# Fitting a minibinder to the loop and helix ends of a YqzH-like protein

This site on the YqzH-like protein from Bacillaceae poses a mixed chemical problem. Aromatic and methionine side chains lie among acidic groups, and stretches of backbone are exposed in loops and at helix ends. A binder has to cover the nonpolar surface while finding partners for the polar groups it takes away from water.

Target sequence: MDERWLQKQVRNCLRHYGYDEEMMPLSDNEWHSLCAHIAAAKEEHRGANVYELVHDAVYRFLTGA

Starting minibinder, 88 residues: SAEEIAEEIVKLPFDYRQAMRENGVPGWAIFRAEFNSLMERVRNEPELSEQEKKDLIERAERFFKNARKLTKRKAAEAGEEMEEEENN

Predicted complex (target, then binder):
């Protein structure tokens, strides 16, 4: 699972939360860390829906959950 | 509660867009007041650890700075004044 592809999925998810490109709330380090978390979660749960893993990760990042 | 704060954090971009849609550039003052109120609630939330508060505030403030920059650009393009807490 490519990090660039994951970043695209995270951006799409953030757009659904109302963030456009100019208001993205992540630093470069946070982009990398969030994508690494999602990739690890997918490896741990190989049958899991990637869209659900992305949504859960973004929601937790935004809300501190 | 931490859950109420999460709901309000998720709404921040929509609240900004609505304030700007309804009021134009003057909507910035409305959104800023709402944002500052929410940040104070985060600081005082007993269900959040100090680290959780710090992380939430940093992320929300990054959004706030980006929204402020966008609003300044819109104001300049429209020839409008933007109300700020501090003047240059």
């Amino acid at each position: 699972m490519d990090e660039r592809w994951l970043q695209k999925q995270v951006r799409n998810c953030l757009r659904h939360y109302g963030y456009d490109e100019e208001m993205m709330p992540l630093s470069d380090n946070e982009w990398h860390s969030l994508c690494a978390h999602i990739a690890a979660a997918k490896e741990e749960h190989r049958g899991a829906n990637v869209y659900e893993l992305v949504h859960d990760a973004v929601y937790r990042f935004l809300t501190g959950a | 509660s931490a859950e109420e704060i999460a709901e309000e954090i998720v709404k921040l971009p929509f609240d900004y867009r609505q304030a700007m849609r309804e009021n134009g550039v003057p909507g910035w003052a409305i959104f800023r007041a709402e944002f500052n109120s929410l940040m104070e609630r985060v600081r005082n939330e007993p269900e959040l650890s100090e680290q959780e508060k710090k992380d939430l505030i940093e992320r929300a403030e990054r959004f706030f700075k980006n929204a402020r920059k966008l609003t300044k650009r819109k104001a300049a393009e429209a020839g409008e004044e933007m109300e700020e807490e501090e003047n240059n």

All structures and outcomes here come from computation, so the verdicts reflect predicted interfaces and not measured affinities.

In the starting model, the binder's helix 1 runs across target Tyr17 and the following loop, and also reaches target Tyr59 and Thr63. Its helix 3 extends from the target's C-terminal region to the stretch around target Met23. Each step is compared with the baseline, meaning the best design so far, and replacements carry forward only when they improve on it.

## Along the target's central loop

Step 1 puts lysine in place of Arg17 in the binder's helix 1, and the predicted effect is positive. Both residues hydrogen-bond to the backbone of target Gly18 and form a salt bridge with target Asp20. A positive charge suits that acidic neighbour, but the contacts do not explain the preference for lysine. Lys17 enters the baseline.

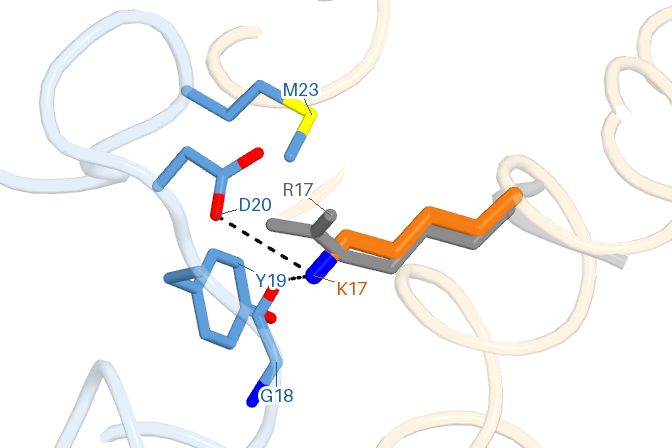
Lysine in place of Arg17 near target Gly18 and Asp20, with the old side chain gray, the new one orange and target residues blue. The close-ups each come from a single predicted structure, whose polar contacts are dashed; only those that persist from model to model count as bonds in the text.

Step 2, arginine in place of Asn66 in the binder's helix 3, scores about level with the baseline. The longer, charged side chain does what asparagine does, resting against target Met23 and hydrogen-bonding to the backbone of target Met24. Asn66 stays.

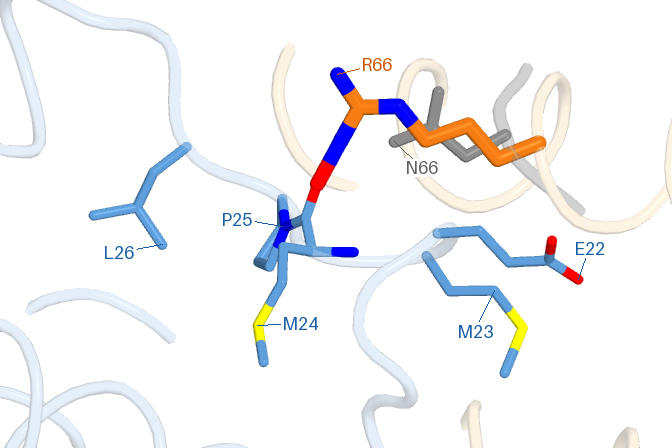
Arginine in place of Asn66, beside target Met23 and Met24.

## Around the target's aromatic residues

Step 3 puts lysine in place of Phe63 in the binder's helix 3, which is predicted to weaken binding greatly. The phenyl ring lies against target Tyr19 and Met23, whereas the lysine variant cannot be placed reliably on the target. A charged, flexible chain is probably a poor cover for this nonpolar patch.

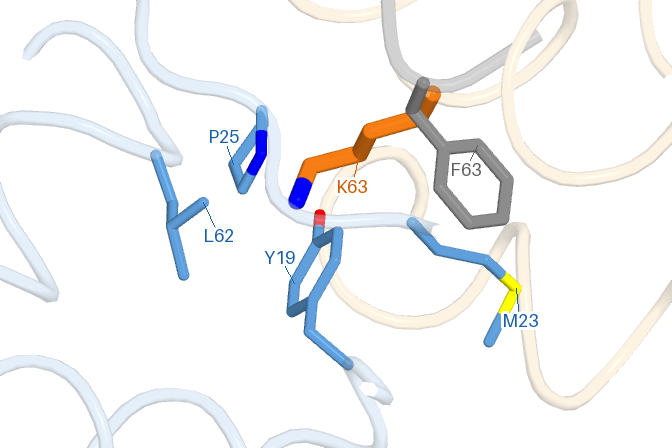
Lysine in place of Phe63, laid onto the baseline pose near target Tyr19 and Met23.

With leucine in place of Arg59, a turn earlier on that helix, step 4 scores far below the baseline. Arginine both leans on target Phe61 and hydrogen-bonds to its backbone, and without it no dependable binding mode emerges. Leucine offers hydrocarbon but no side-chain donor, which may matter near a helix end, where backbone carbonyls often lack partners.

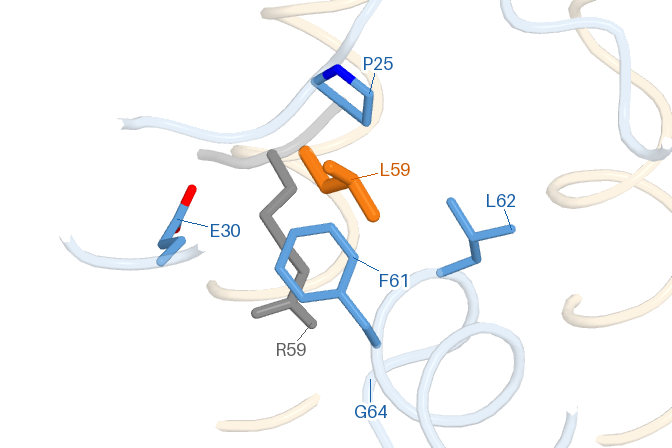
Leucine in place of Arg59, with target Glu30, Phe61 and Leu62.

Step 5 has valine in place of Pro13 in the binder's helix 1, and the modelled interface deteriorates sharply. Proline nestles against target Gly18 and Tyr19, while the variant's position is uncertain. Glycine allows a close approach, which the compact ring may use better than a branched side chain can.

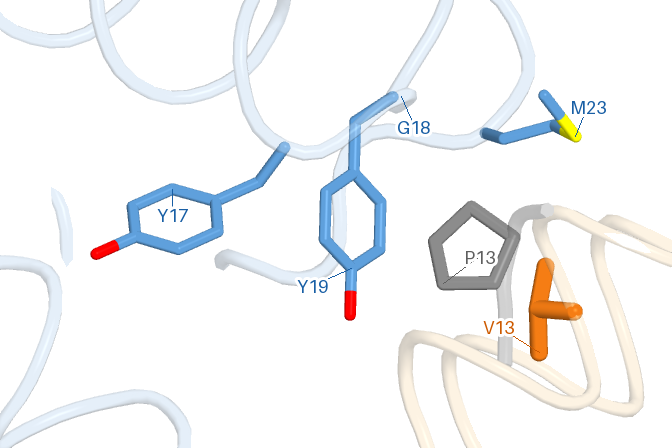
Valine in place of Pro13, overlaid on the baseline pose beside target Gly18 and Tyr19.

## Across both binder helices

Step 6 combines alanine in place of Phe14 in helix 1 with proline in place of Arg62 in helix 3, and is expected to hurt. Phenylalanine covers target Tyr17 and Gly18, but alanine only grazes the tyrosine. Proline gives up arginine's salt bridge to target Glu30, its hydrogen bond to the target's Pro25 backbone, and its contact with target Pro25 and Leu26. It may also distort the helix. Either replacement could account for the decline.

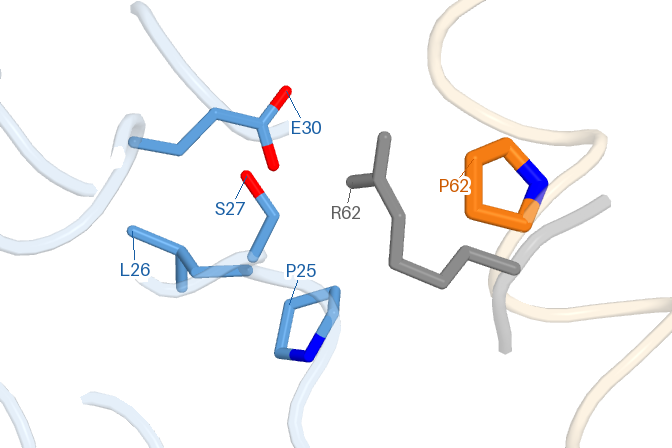
Proline in place of Arg62, near target Pro25, Leu26 and Glu30.

Step 7 gives the binder tyrosine in place of Lys17 and glutamate in place of Arg62. The predicted effect is strongly negative, and the complex is poorly defined. The original residues pair with target Asp20 and Glu30, respectively, and bond to the loop backbone. Removing one positive charge and reversing the other plausibly conflicts with this acidic surface, though their shares cannot be separated.

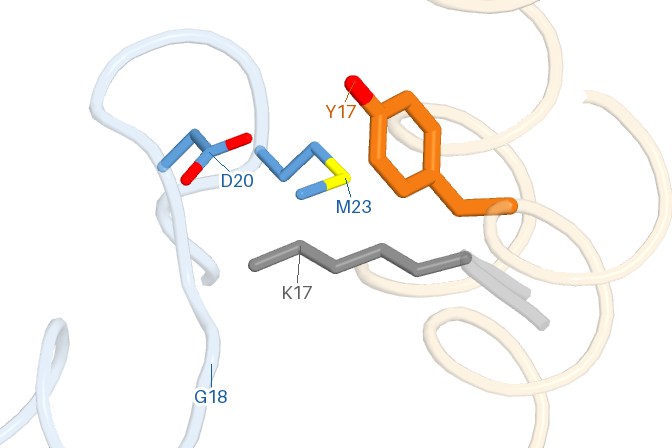
Tyrosine in place of Lys17, laid onto the baseline pose near target Gly18 and Asp20.

In step 8, the binder takes asparagine in place of Ala6 and tryptophan in place of Asn66, and scores below the baseline. Alanine in helix 1 sits against target Thr63, while binder Asn66 touches target Met23 and bonds to the target's Met24 backbone. The variant has no trustworthy placement, so added polarity at one site and bulk at the other are only possible causes.

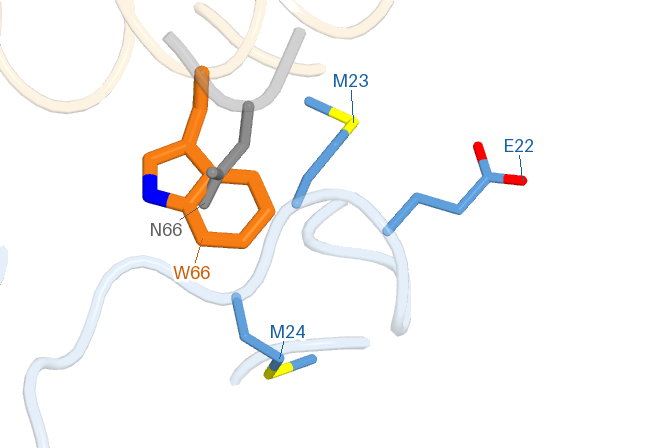
Tryptophan in place of Asn66, beside target Glu22, Met23 and Met24.

Step 9 puts arginine in place of Asn66 and valine in place of Leu70 in the binder's helix 3, and is predicted to strengthen binding. Arginine keeps asparagine's contacts with target Met23 and Met24, while position 70 shifts from target Met23 to Glu22. Since arginine alone is neutral in step 2, the smaller valine seems to matter, by itself or together with arginine. Both join the baseline.

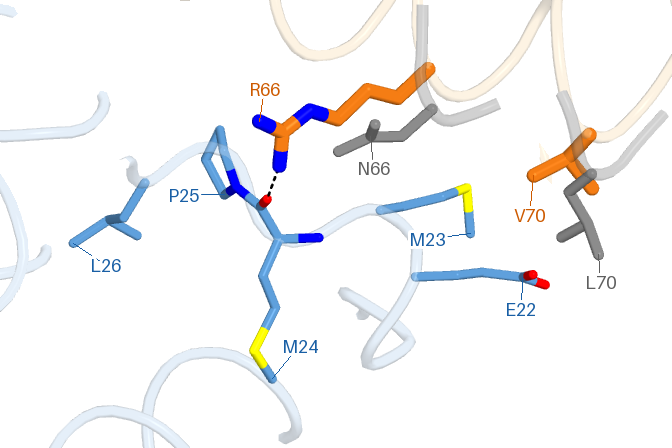
Arginine in place of Asn66 and valine in place of Leu70, along target Glu22 to Leu26.

Step 10, tyrosine in place of the binder's Pro13, is expected to hurt badly. The close fit against target Gly18 and Tyr19 gives way to an unresolved arrangement. Taken with the valine result, this suggests that the spot favors proline's particular shape over either branching or a large ring.

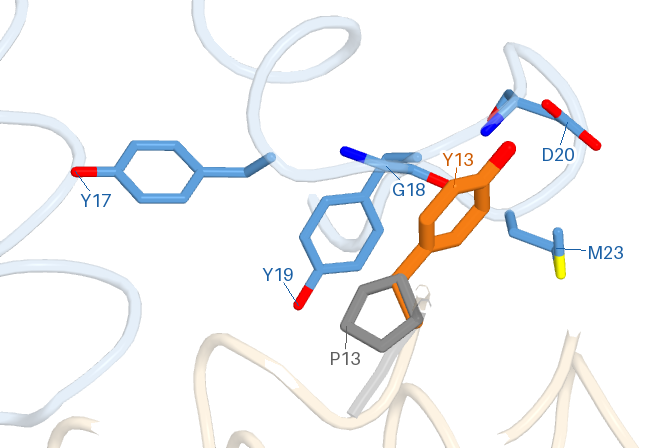
Tyrosine in place of Pro13, superimposed on the baseline pose near target Gly18 and Tyr19.

Step 11 has tryptophan in place of Arg59 and glycine in place of Ala67 in the binder's helix 3. The modelled interface deteriorates severely, leaving no credible orientation. Tryptophan may be unable to reproduce arginine's bond to the backbone of target Phe61. Alanine only brushes target Met23, but glycine could loosen the helix, so neither replacement can be singled out.

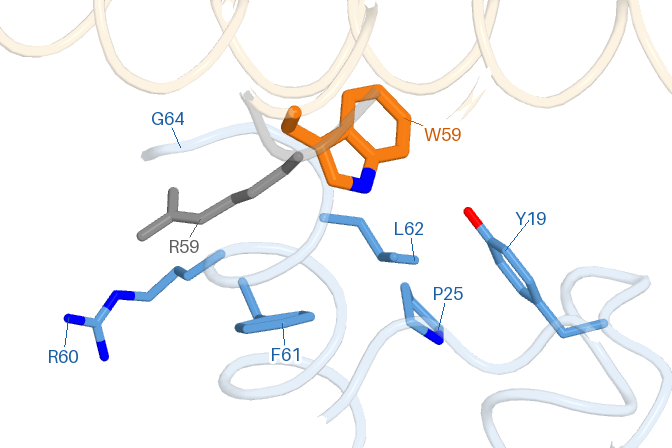
Tryptophan in place of Arg59, laid onto the baseline pose by target Phe61 and Leu62.

Step 12, with tyrosine in place of Val10 and glutamine in place of Arg66 on the binder, scores far below the baseline. Valine in helix 1 fits against target Tyr17 and Tyr59, and arginine engages target Met23 and Met24. The variant's contacts are too uncertain to read. Because position 66 already accommodates an amide in asparagine, crowding at position 10 seems the likelier cause, though it is not tested alone.

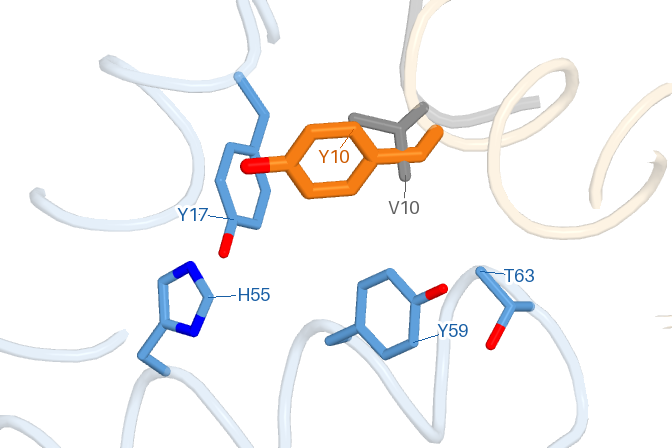
Tyrosine in place of Val10, near target Tyr17 and Tyr59.

Step 13 puts isoleucine in place of Tyr16 and arginine in place of Lys17 in the binder's helix 1, and is predicted to weaken binding. Tyrosine reaches target Met23, whereas the shorter isoleucine makes no lasting contact. Arginine keeps the bond to the target's Gly18 backbone but here lacks the salt bridge to target Asp20. Both losses may contribute.

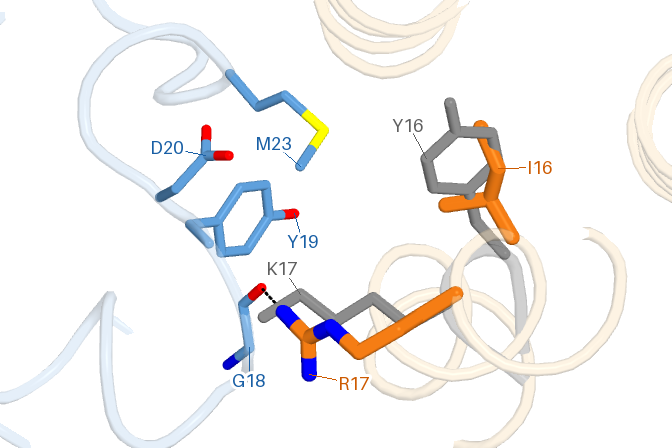
Isoleucine in place of Tyr16 and arginine in place of Lys17, with target Gly18, Asp20 and Met23.

## Helix 3 and the target's C-terminal region

Step 14 puts threonine in place of the binder's Arg59, and the predicted effect is negative. Threonine touches target Leu62 but seems too short to bond to the backbone of target Phe61. Elsewhere, binder Lys74 gains a salt bridge to target Glu22. However, binder Ala6 leaves target Thr63, Lys17 loses its bridge to target Asp20, and Arg62 loses its bond to target Pro25, suggesting that the whole binder shifts.

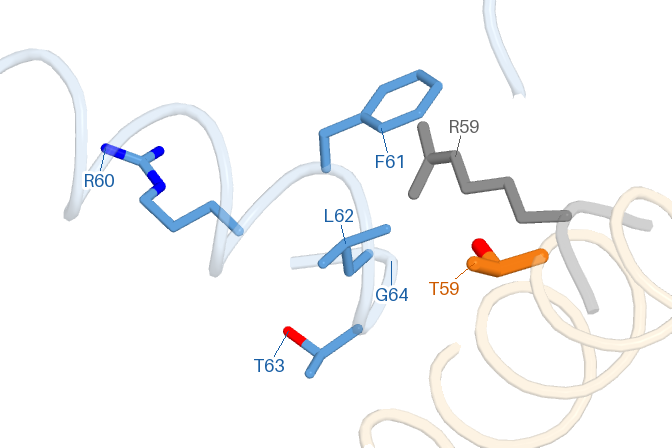
Threonine in place of Arg59, beside target Phe61 and Leu62.

Step 15 has glutamine in place of the binder's Glu52, and the modelled interface improves greatly. Glutamate has no persistent partner on the target, but glutamine hydrogen-bonds to the backbone of target Gly64. An amide can donate a hydrogen bond where a carboxylate cannot, and losing the charge may ease repulsion from an acidic target. Further along, binder Arg62 gains contact with target Leu26, Arg66 bonds to that leucine's backbone, and Ala67 settles against target Met23. Gln52 is carried forward.

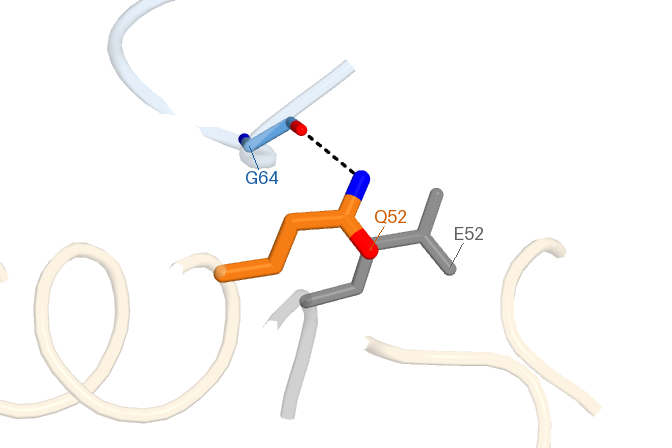
Glutamine in place of Glu52, next to target Gly64.

Step 16 gives the binder isoleucine in place of Leu56 and glutamate in place of Arg68, and scores above the baseline. The baseline's leucine touches target Thr63, while isoleucine also meets target Gly64, and binder Ile9 gains contact with target Leu62. Neither residue at position 68 engages the target consistently. A closer fit at 56 is a reasonable inference, but an indirect effect from 68 remains possible. Both replacements are kept.

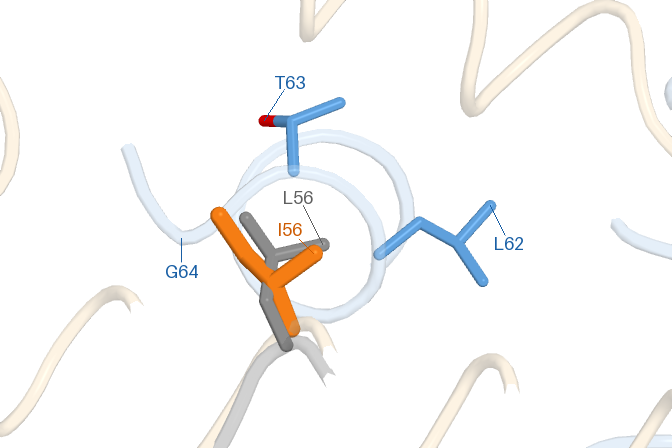
Isoleucine in place of Leu56, with target Leu62, Thr63 and Gly64.

## The whole interface

The best design of the series carries Lys17, Gln52, Ile56, Arg66, Glu68 and Val70. It scores far above the start, and its interface is predicted with confidence.

Final sequence: SAEEIAEEIVKLPFDYKQAMRENGVPGWAIFRAEFNSLMERVRNEPELSEQQKKDIIERAERFFKRAEKVTKRKAAEAGEEMEEEENN

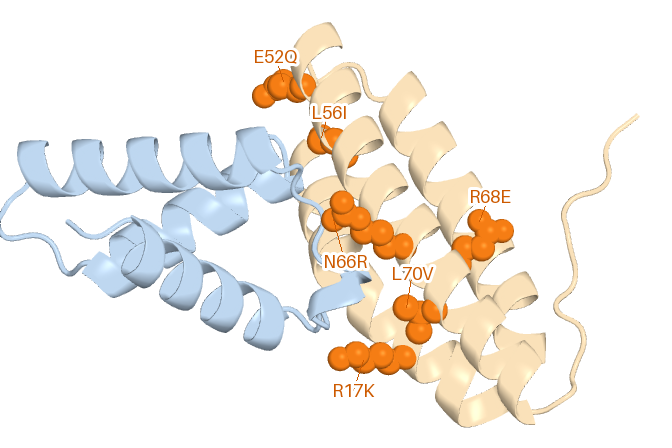
The final complex, with the target pale blue, the binder pale orange and side chains that differ from the start as orange spheres.

The predictions favor a closely fitted nonpolar centre. On the binder, that means Val10 against target Tyr17 and Tyr59, Pro13 against target Gly18 and Tyr19, and Phe63 over target Tyr19 and Met23. Aromatic rings at binder positions 14 and 16, alanine at 6 and 67, and branched aliphatic chains at 56 and 70 complete the surface. The evidence for these, as for Val10, comes from paired replacements.

Around that centre, the models favor donors long enough to reach exposed backbone, and positive charges facing the acids. Binder Gln52 bonds to target Gly64, Lys17 to target Gly18 and Asp20, Arg59 to target Phe61, and Arg62 to target Pro25, with both arginines also pairing with target Glu30. Binder Arg66 follows the loop backbone, although asparagine does about as well in the direct comparison, and Arg73 pairs with target Glu22.

The predictions argue against a positive charge at binder position 63, shorter uncharged side chains at 59, and branched or bulky ones at 13. Less directly, they also disfavor bulk at 10, proline or glycine within helix 3, and loss of the positive charges at 17 and 62.